Shaping a minibinder to the surface of peptide deformylase

The surface this binder covers on peptide deformylase has a largely hydrophobic pocket walled by strands and a helix, a rim of loops around it, and a neighboring patch at the end of the target's C-terminal helix. The binder is a 76-residue helical minibinder. None of its variants has been made or tested, so the structures and binding effects described here are all predictions.

Target sequence: MALLNILHYPDKRLHKVAKPVAKVDDRIRKLVADMAETMYAAPGIGLAATQVDVHERVIVIDVSEDKNELRVFINPEIVWTGDGKQVYEEGCLSVPGVYDEVERPDRVRVRALDGQGEPFELDCEGLLAVCIQHEMDHLMGRVFVQYLSPLKQTRIKTKMKKLERAM

Starting binder: FFKPSEKGADKHFKMLRDLLKRGELGEEVIRNLAMILGIDEKEIRKIVKDPKKAYKLVRDHLSLVAEYLNYVARNQ

The two are predicted to dock like this:
């Protein structure tokens, strides 16, 4: 397992659209393991492959308090969305030091393959619903700061330039 | 997705303490953290000398501190 490099906003590679995984094989299982290690070390509760410059539809999430319930979503698809909304203060590993409120559907049902390549559906609510929608946005080339005002986006870019100078 | 956690700071606090012992690298870490966090360099030096204040600094700025320190660790 290896730690992967996480891309930082406004890197153009964060805006690439991920392609579907053709086969869940050893290459994909290694990617999942590396992404999970990277997520936990960051530390984070979700990571999309786009954020590590891999443009395939792979997501890892662990919203558990004990960091022991890893969820793998390969080729995820929202197959149902509820009518309710929730506002949550989101943070992103690609935009460190930035937190802001985002409104999203409060419930979604996701269809995906797991780390063994087996299909499943999952009804998501609460933090898990926020996380999966946030991570699926990454697979479409979107980052949560795009929901914020133009002024906030400019301020965020300035903050990210300071981080870039140090790295 | 990042969500703040009290326990998340422990690892990076230890990492900071270890890095600050490394001469030129420790000095570079101080300068870069001051720039990233927008805190005066003399003030950062005071903070890192006090373990309780250093821990609070890491905890309060965890996502930035963690990202920078992880970068430093990868590039040794």
């Amino acid at each position: 397992m290896a730690l992967l490099n996480i891309l930082h906003y406004p890197d153009k590679r964060l805006h690439k659209v991920a392609k579907p995984v053709a086969k869940v094989d050893d290459r994909i299982r290694k990617l999942v393991a590396d992404m999970a290690e990277t997520m936990y070390a960051a530390p984070g509760i979700g990571l999309a492959a786009t954020q590590v410059d891999v443009h395939e539809r792979v997501i890892v999430i662990d919203v558990s308090e004990d960091k022991n319930e890893l969820r793998v979503f390969i080729n995820p698809e929202i197959v149902w969305t509820g009518d309710g909304k929730q506002v949550y203060e989101e943070g992103c590993l690609s935009v460190p030091g930035v937190y802001d409120e985002v409104e999203r559907p409060d419930r979604v049902r996701v269809r995906a393959l797991d780390g063994q390549g087996e299909p499943f559906e999952l009804d998501c609510e609460g933090l898990l619903a926020v996380c999966i929608q946030h991570e699926m946005d990454h697979l479409m080339g979107r980052v949560f700061v795009q929901y914020l005002s133009p002024l906030k986006q400019t301020r965020i870019k300035t903050k990210m330039k300071k981080l870039e100078r140090a790295m | 997705f990042f969500k703040p956690s009290e326990k998340g700071a422990d690892k990076h606090f230890k990492m900071l303490r270890d890095l600050l012992k490394r001469g030129e690298l420790g000095e570079e870490v101080i300068r870069n953290l001051a720039m990233i966090l927008g805190i005066d360099e003399k003030e950062i030096r005071k903070i890192v000398k006090d373990p309780k204040k250093a821990y609070k600094l890491v905890r309060d700025h965890l996502s930035l501190v963690a990202e920078y320190l992880n970068y430093v660790a990868r590039n040794q």

At the start, the binder's N-terminal loop puts Phe1 in the pocket, with Phe2 and Lys3 nearby. Its second helix rests on the target's Leu163, Arg165 and Ala166, while its fourth crosses the target loop carrying Pro96 and Gly97. Each trial alters the best binder so far, called the parent.

Trial 1 combines F1Y with N70F, and predicted affinity falls sharply. Tyr1 keeps the backbone hydrogen bonds of Phe1 but loses its packing against the target's Gly46, Tyr88 and Leu127, perhaps because a hydroxyl fits this pocket poorly. In the fourth helix, Phe70 replaces the hydrogen bonds from Asn70 to the backbone of target Ala41 and Ala42 with nonpolar contact. Either change could be responsible.

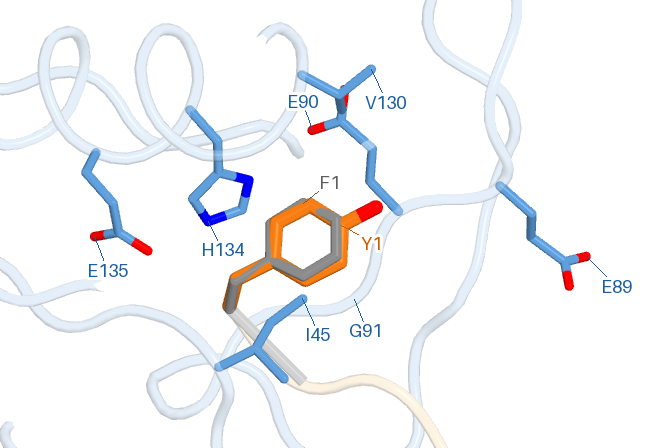
F1Y near target Ile45, Val130 and His134, with the old side chain gray, the new one orange and target residues blue. The close-ups each come from a single predicted structure, whose polar contacts are dashed; some don't hold up in repeat predictions, and the text doesn't count them.

Trial 2 makes S63T and L64A in the fourth helix, and the pair is expected to reduce affinity. Thr63 preserves the serine's hydrogen bonds to target Gly97 and Tyr99. Ala64 still meets target Pro96 but no longer reaches Gly97, so the shorter side chain may leave this loop less well covered.

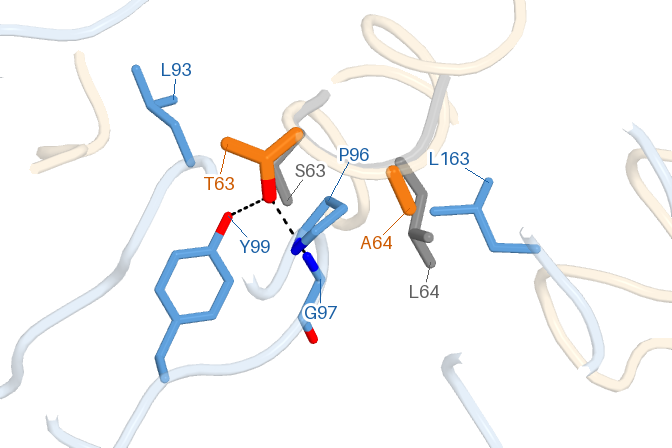
S63T and L64A beside target Pro96, Gly97 and Tyr99.

Trial 3, M35V in the second helix with Y68H in the fourth, comes out far behind in the prediction. Met35 lies against target Arg165 and Ala166, whereas valine reaches only Ala166. His68 merely grazes that alanine, where Tyr68 rests against it. Both changes thin the contact with the target's C-terminal helix, a plausible reason for the drop.

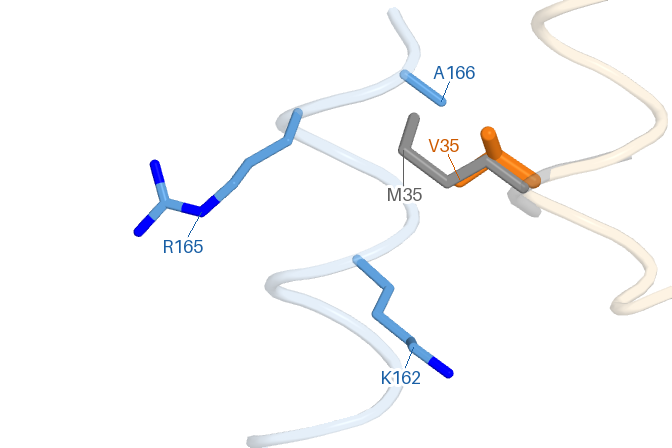
M35V facing target Lys162, Arg165 and Ala166.

Trial 4 introduces K11I and R74K, and predicted affinity rises substantially. In the fourth helix, Arg74 only brushes target Asn5 and Met167, while Lys74 settles against Leu3. In the first helix, Lys11 has faint contact with target Ala41, and Ile11 has no lasting contact with the target. These modest differences do not explain so large a gain. Both changes pass into the new parent.

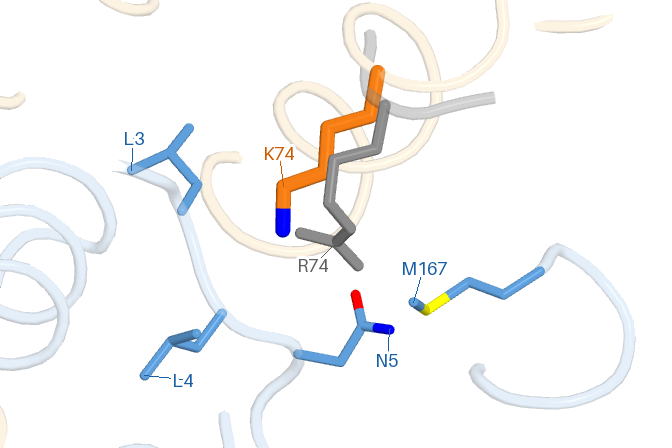
R74K among target Leu3, Leu4, Asn5 and Met167.

Trial 5 pairs S63G with the reversal K74R and is predicted to be damaging. Glycine gives up the serine's hydrogen bond to the backbone of target Gly97 and most of its contact with Pro96, and it also tends to destabilize helices. Arg74 trades packing on target Leu3 for a hydrogen bond to Asn5. The two effects cannot be separated here.

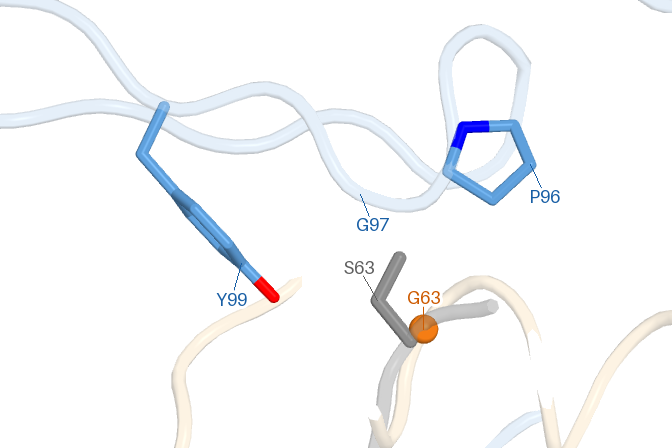
S63G next to target Pro96, Gly97 and Tyr99.

In trial 6, L62V and S63M are expected to reduce affinity greatly. Position 62 makes only glancing contact before and after. Met63 spreads across target Cys92, Pro96 and Tyr99 but lacks the hydrogen bond to Gly97, which suggests that extra nonpolar contact is a poor substitute for a small polar group beside the loop backbone.

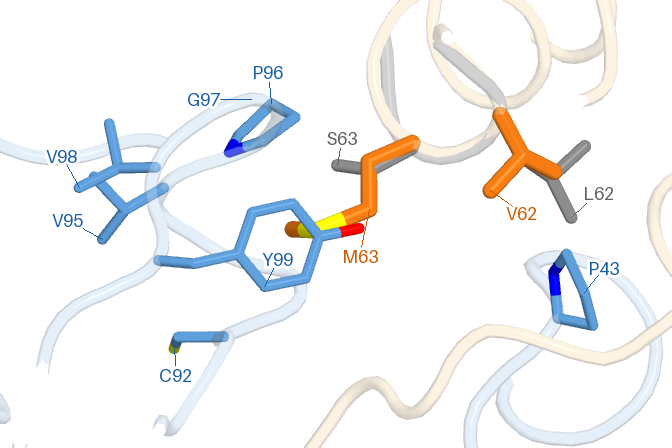
S63M and L62V with target Pro43, Cys92, Pro96 and Tyr99.

Trial 7 brings L64R and E67W into the fourth helix, and predicted affinity falls steeply. Trp67 retains the glutamate's contacts with target His8 and Pro96 and adds Leu163 and Met167. Arg64 covers Pro96 and Gly97 as leucine does, but puts a positive charge near target Lys159. Repulsion there, or the bulk of tryptophan, may outweigh the added packing.

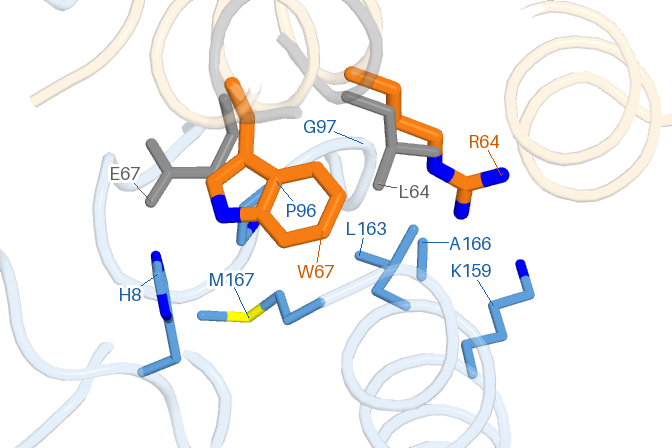
E67W and L64R amid target His8, Pro96, Lys159 and Leu163.

Trial 8, K3R with E67A, comes out ahead in the prediction. Arg3 stays against target Ile45 but loses the lysine's contact with Leu127. Ala67 keeps target Pro96 and gives up His8, hydrogen bond included. Elsewhere, binder Leu62 settles onto target Pro43. The contacts offer no clear explanation, though alanine favors helices and avoids the cost of partly burying a charge. Both changes are carried forward.

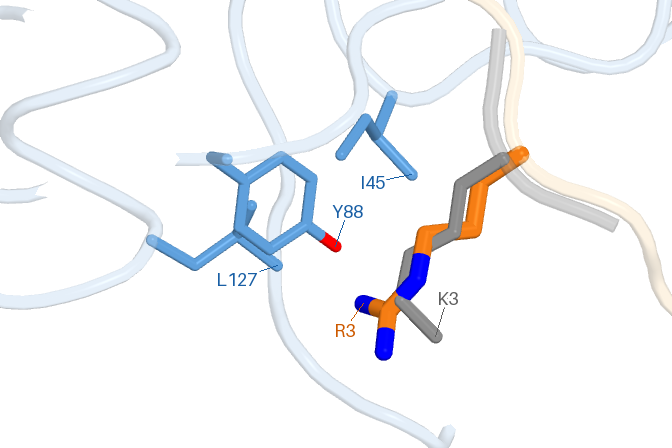
K3R near target Ile45, Tyr88 and Leu127.

Trial 9 applies L64T and A67Y, which are predicted to be very damaging. Tyr67 extends well beyond the alanine, hydrogen bonding to target Ile6 and His8 and touching Leu163 and Met167. Thr64 exchanges the leucine's packing on the target loop for a hydrogen bond to the Gly97 backbone. As in trial 7, a large aromatic at 67 arrives together with the loss of Leu64, so either may be the liability.

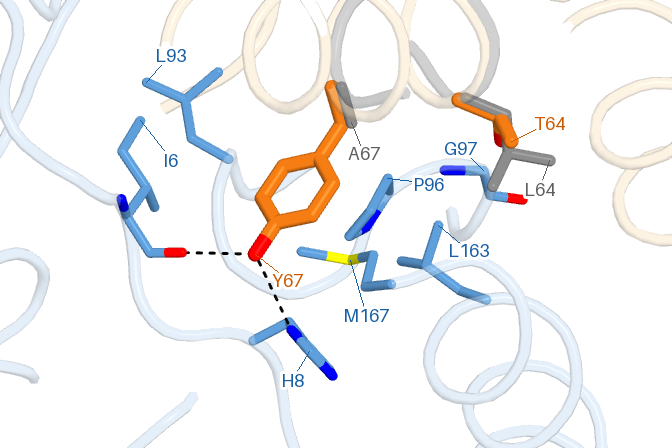
A67Y and L64T with target Ile6, His8, Pro96 and Gly97.

Trial 10 changes the N-terminal loop with F2W and R3Q, and the pair is predicted to be tolerated, with no clear gain. Trp2 loses target Pro43 but keeps the phenylalanine's backbone hydrogen bond to Gly91 and its packing on Leu93 and Tyr99. Gln3 meets target Ile45 just as arginine does, so a charge seems unnecessary there. The parent stays.

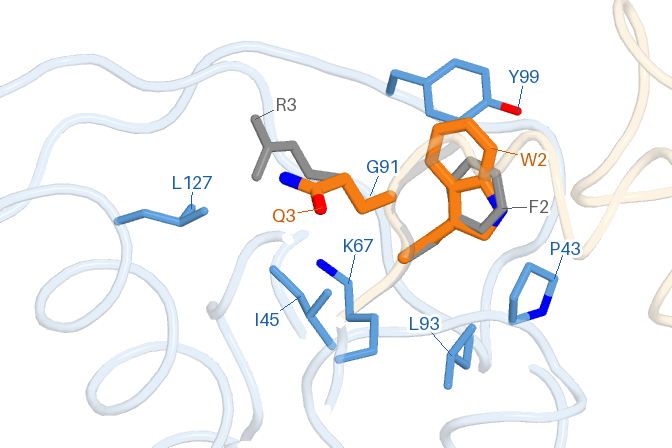
F2W and R3Q beside target Ile45, Gly91, Leu93 and Tyr99.

With R3K and S63H, trial 11 comes out behind in the prediction. Lys3 regains target Leu127. His63 keeps the serine's hydrogen bond to target Gly97 and adds others to Cys92 and Tyr99. These richer contacts do not account for the result, although fitting a ring against the loop may carry a cost.

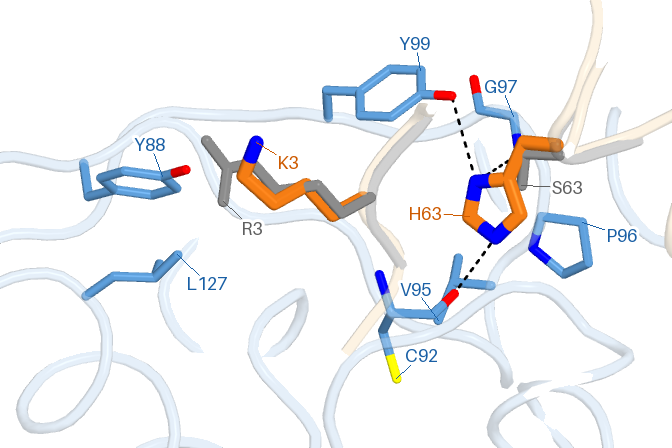
S63H and R3K with target Cys92, Gly97, Tyr99 and Leu127.

Trial 12 places I36F in the second helix and A66Y in the fourth, and is expected to reduce affinity severely. In the parent, Ile36 nestles against target Leu163 and Ala166, and Ala66 lies just within reach of Ala42 and Pro43. The variant cannot be placed reliably on the target, so crowding by the larger rings is only a guess.

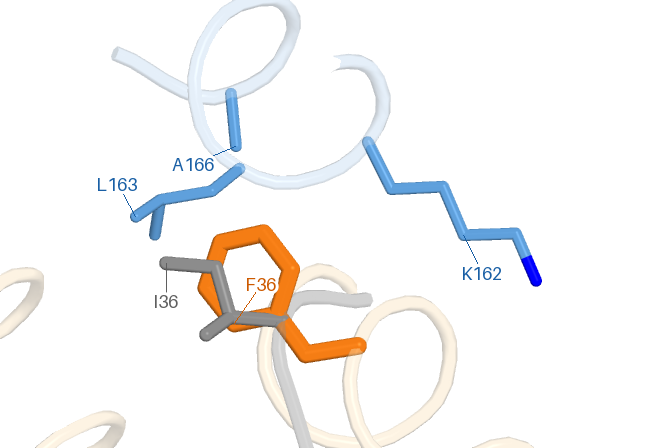
The I36F site with target Lys162, Leu163 and Ala166.

Trial 13 makes H12F and L64Q, and predicted affinity falls by a wide margin. In the first helix, either residue at 12 only skims target Ala41, Ala42 and Pro43. Gln64 keeps the leucine's contacts with Pro96 and Gly97, while binder Leu62 loses its packing on Pro43. A polar amide may suit the proline surface less well than leucine, but the contacts leave the cause open.

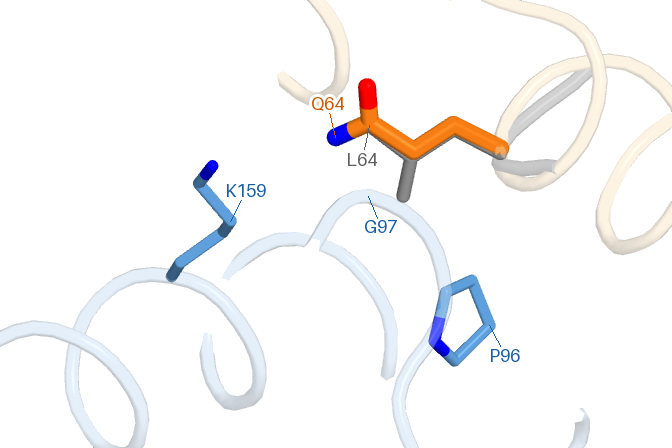
L64Q alongside target Pro96, Gly97 and Lys159.

In trial 14, F1M and A34S leave predicted affinity about the same. Met1 retains the backbone hydrogen bonds to target Ile45, Gly46 and Glu135 and most of the phenylalanine's packing, including Tyr88. A flexible hydrophobic chain can apparently stand in for the ring. Position 34, in the second helix, has no persistent target contact either way. Neither change is kept.

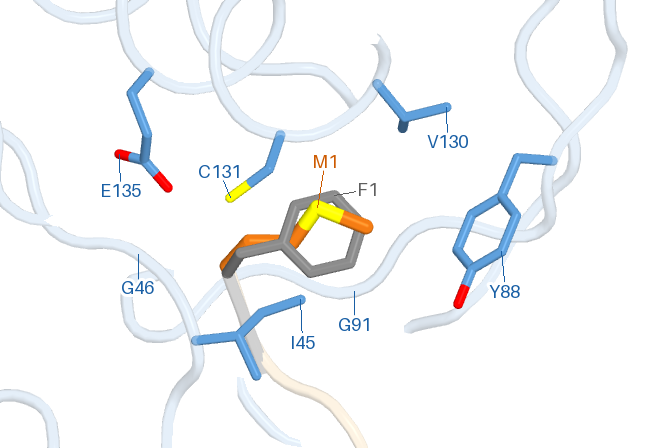
F1M surrounded by target Ile45, Tyr88, Val130 and Cys131.

Trial 15 combines F2P with R3K and comes out roughly level in the prediction. Proline has no backbone NH, and the hydrogen bond to target Gly91 disappears, as does contact with Pro43. Pro2 still lies against Gly91, Leu93 and Tyr99 and adds Cys92, which may compensate. Lys3, like arginine, touches target Ile45. The parent is retained.

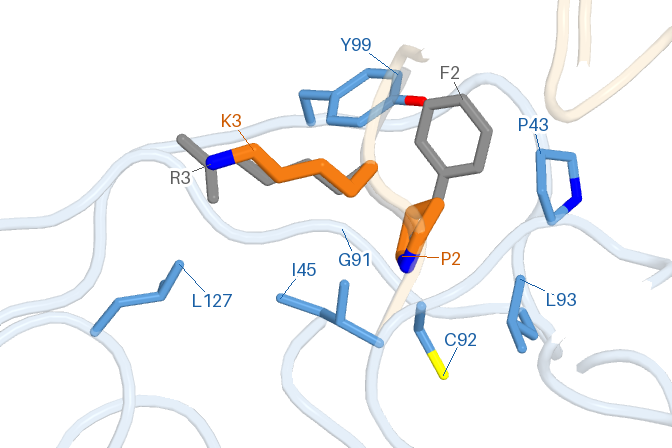
F2P and R3K near target Ile45, Gly91, Cys92 and Tyr99.

The best design overall comes from trial 8. It carries K3R, K11I, E67A and R74K, has a confidently modelled interface, and is far ahead of the start in predicted affinity.

Final binder: FFRPSEKGADIHFKMLRDLLKRGELGEEVIRNLAMILGIDEKEIRKIVKDPKKAYKLVRDHLSLVAAYLNYVAKNQ

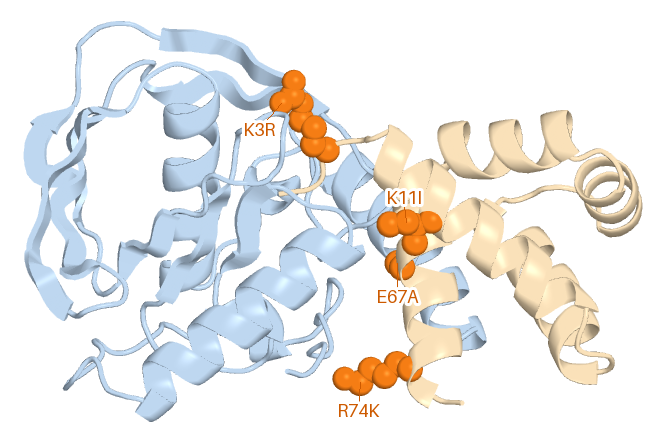
The final complex, with the target pale blue, the binder pale orange and the side chains that differ from the start as orange spheres.

Since every change comes with a partner, preferences at single positions are inferences. The predictions favor a hydrophobic residue, phenylalanine or methionine, at binder position 1, with its backbone bonded to target Ile45, Gly46 and Glu135. Position 2 accepts phenylalanine, tryptophan or proline against target Leu93 and Tyr99, and position 3 is also permissive. Over the target's Pro96 loop, the favored binder residues are a small, hydrogen-bonding Ser63, a nonpolar Leu64 and a compact Ala67. Binder Met35, Ile36 and Tyr68 supply hydrophobic cover around target Ala166, Asn70 bonds to the target backbone, and Ile11 and Lys74 are best kept together.

The predictions disfavor designs with tyrosine at position 1, replacements for Ser63 or Leu64, smaller residues at 35 and 68, or large aromatics at 36, 66, 67 or 70. A positive charge near target Lys159 is also suspect. On this surface, additional contacts often accompany lower predicted affinity, so matching each site's size and polarity appears to matter more than touching more of the target.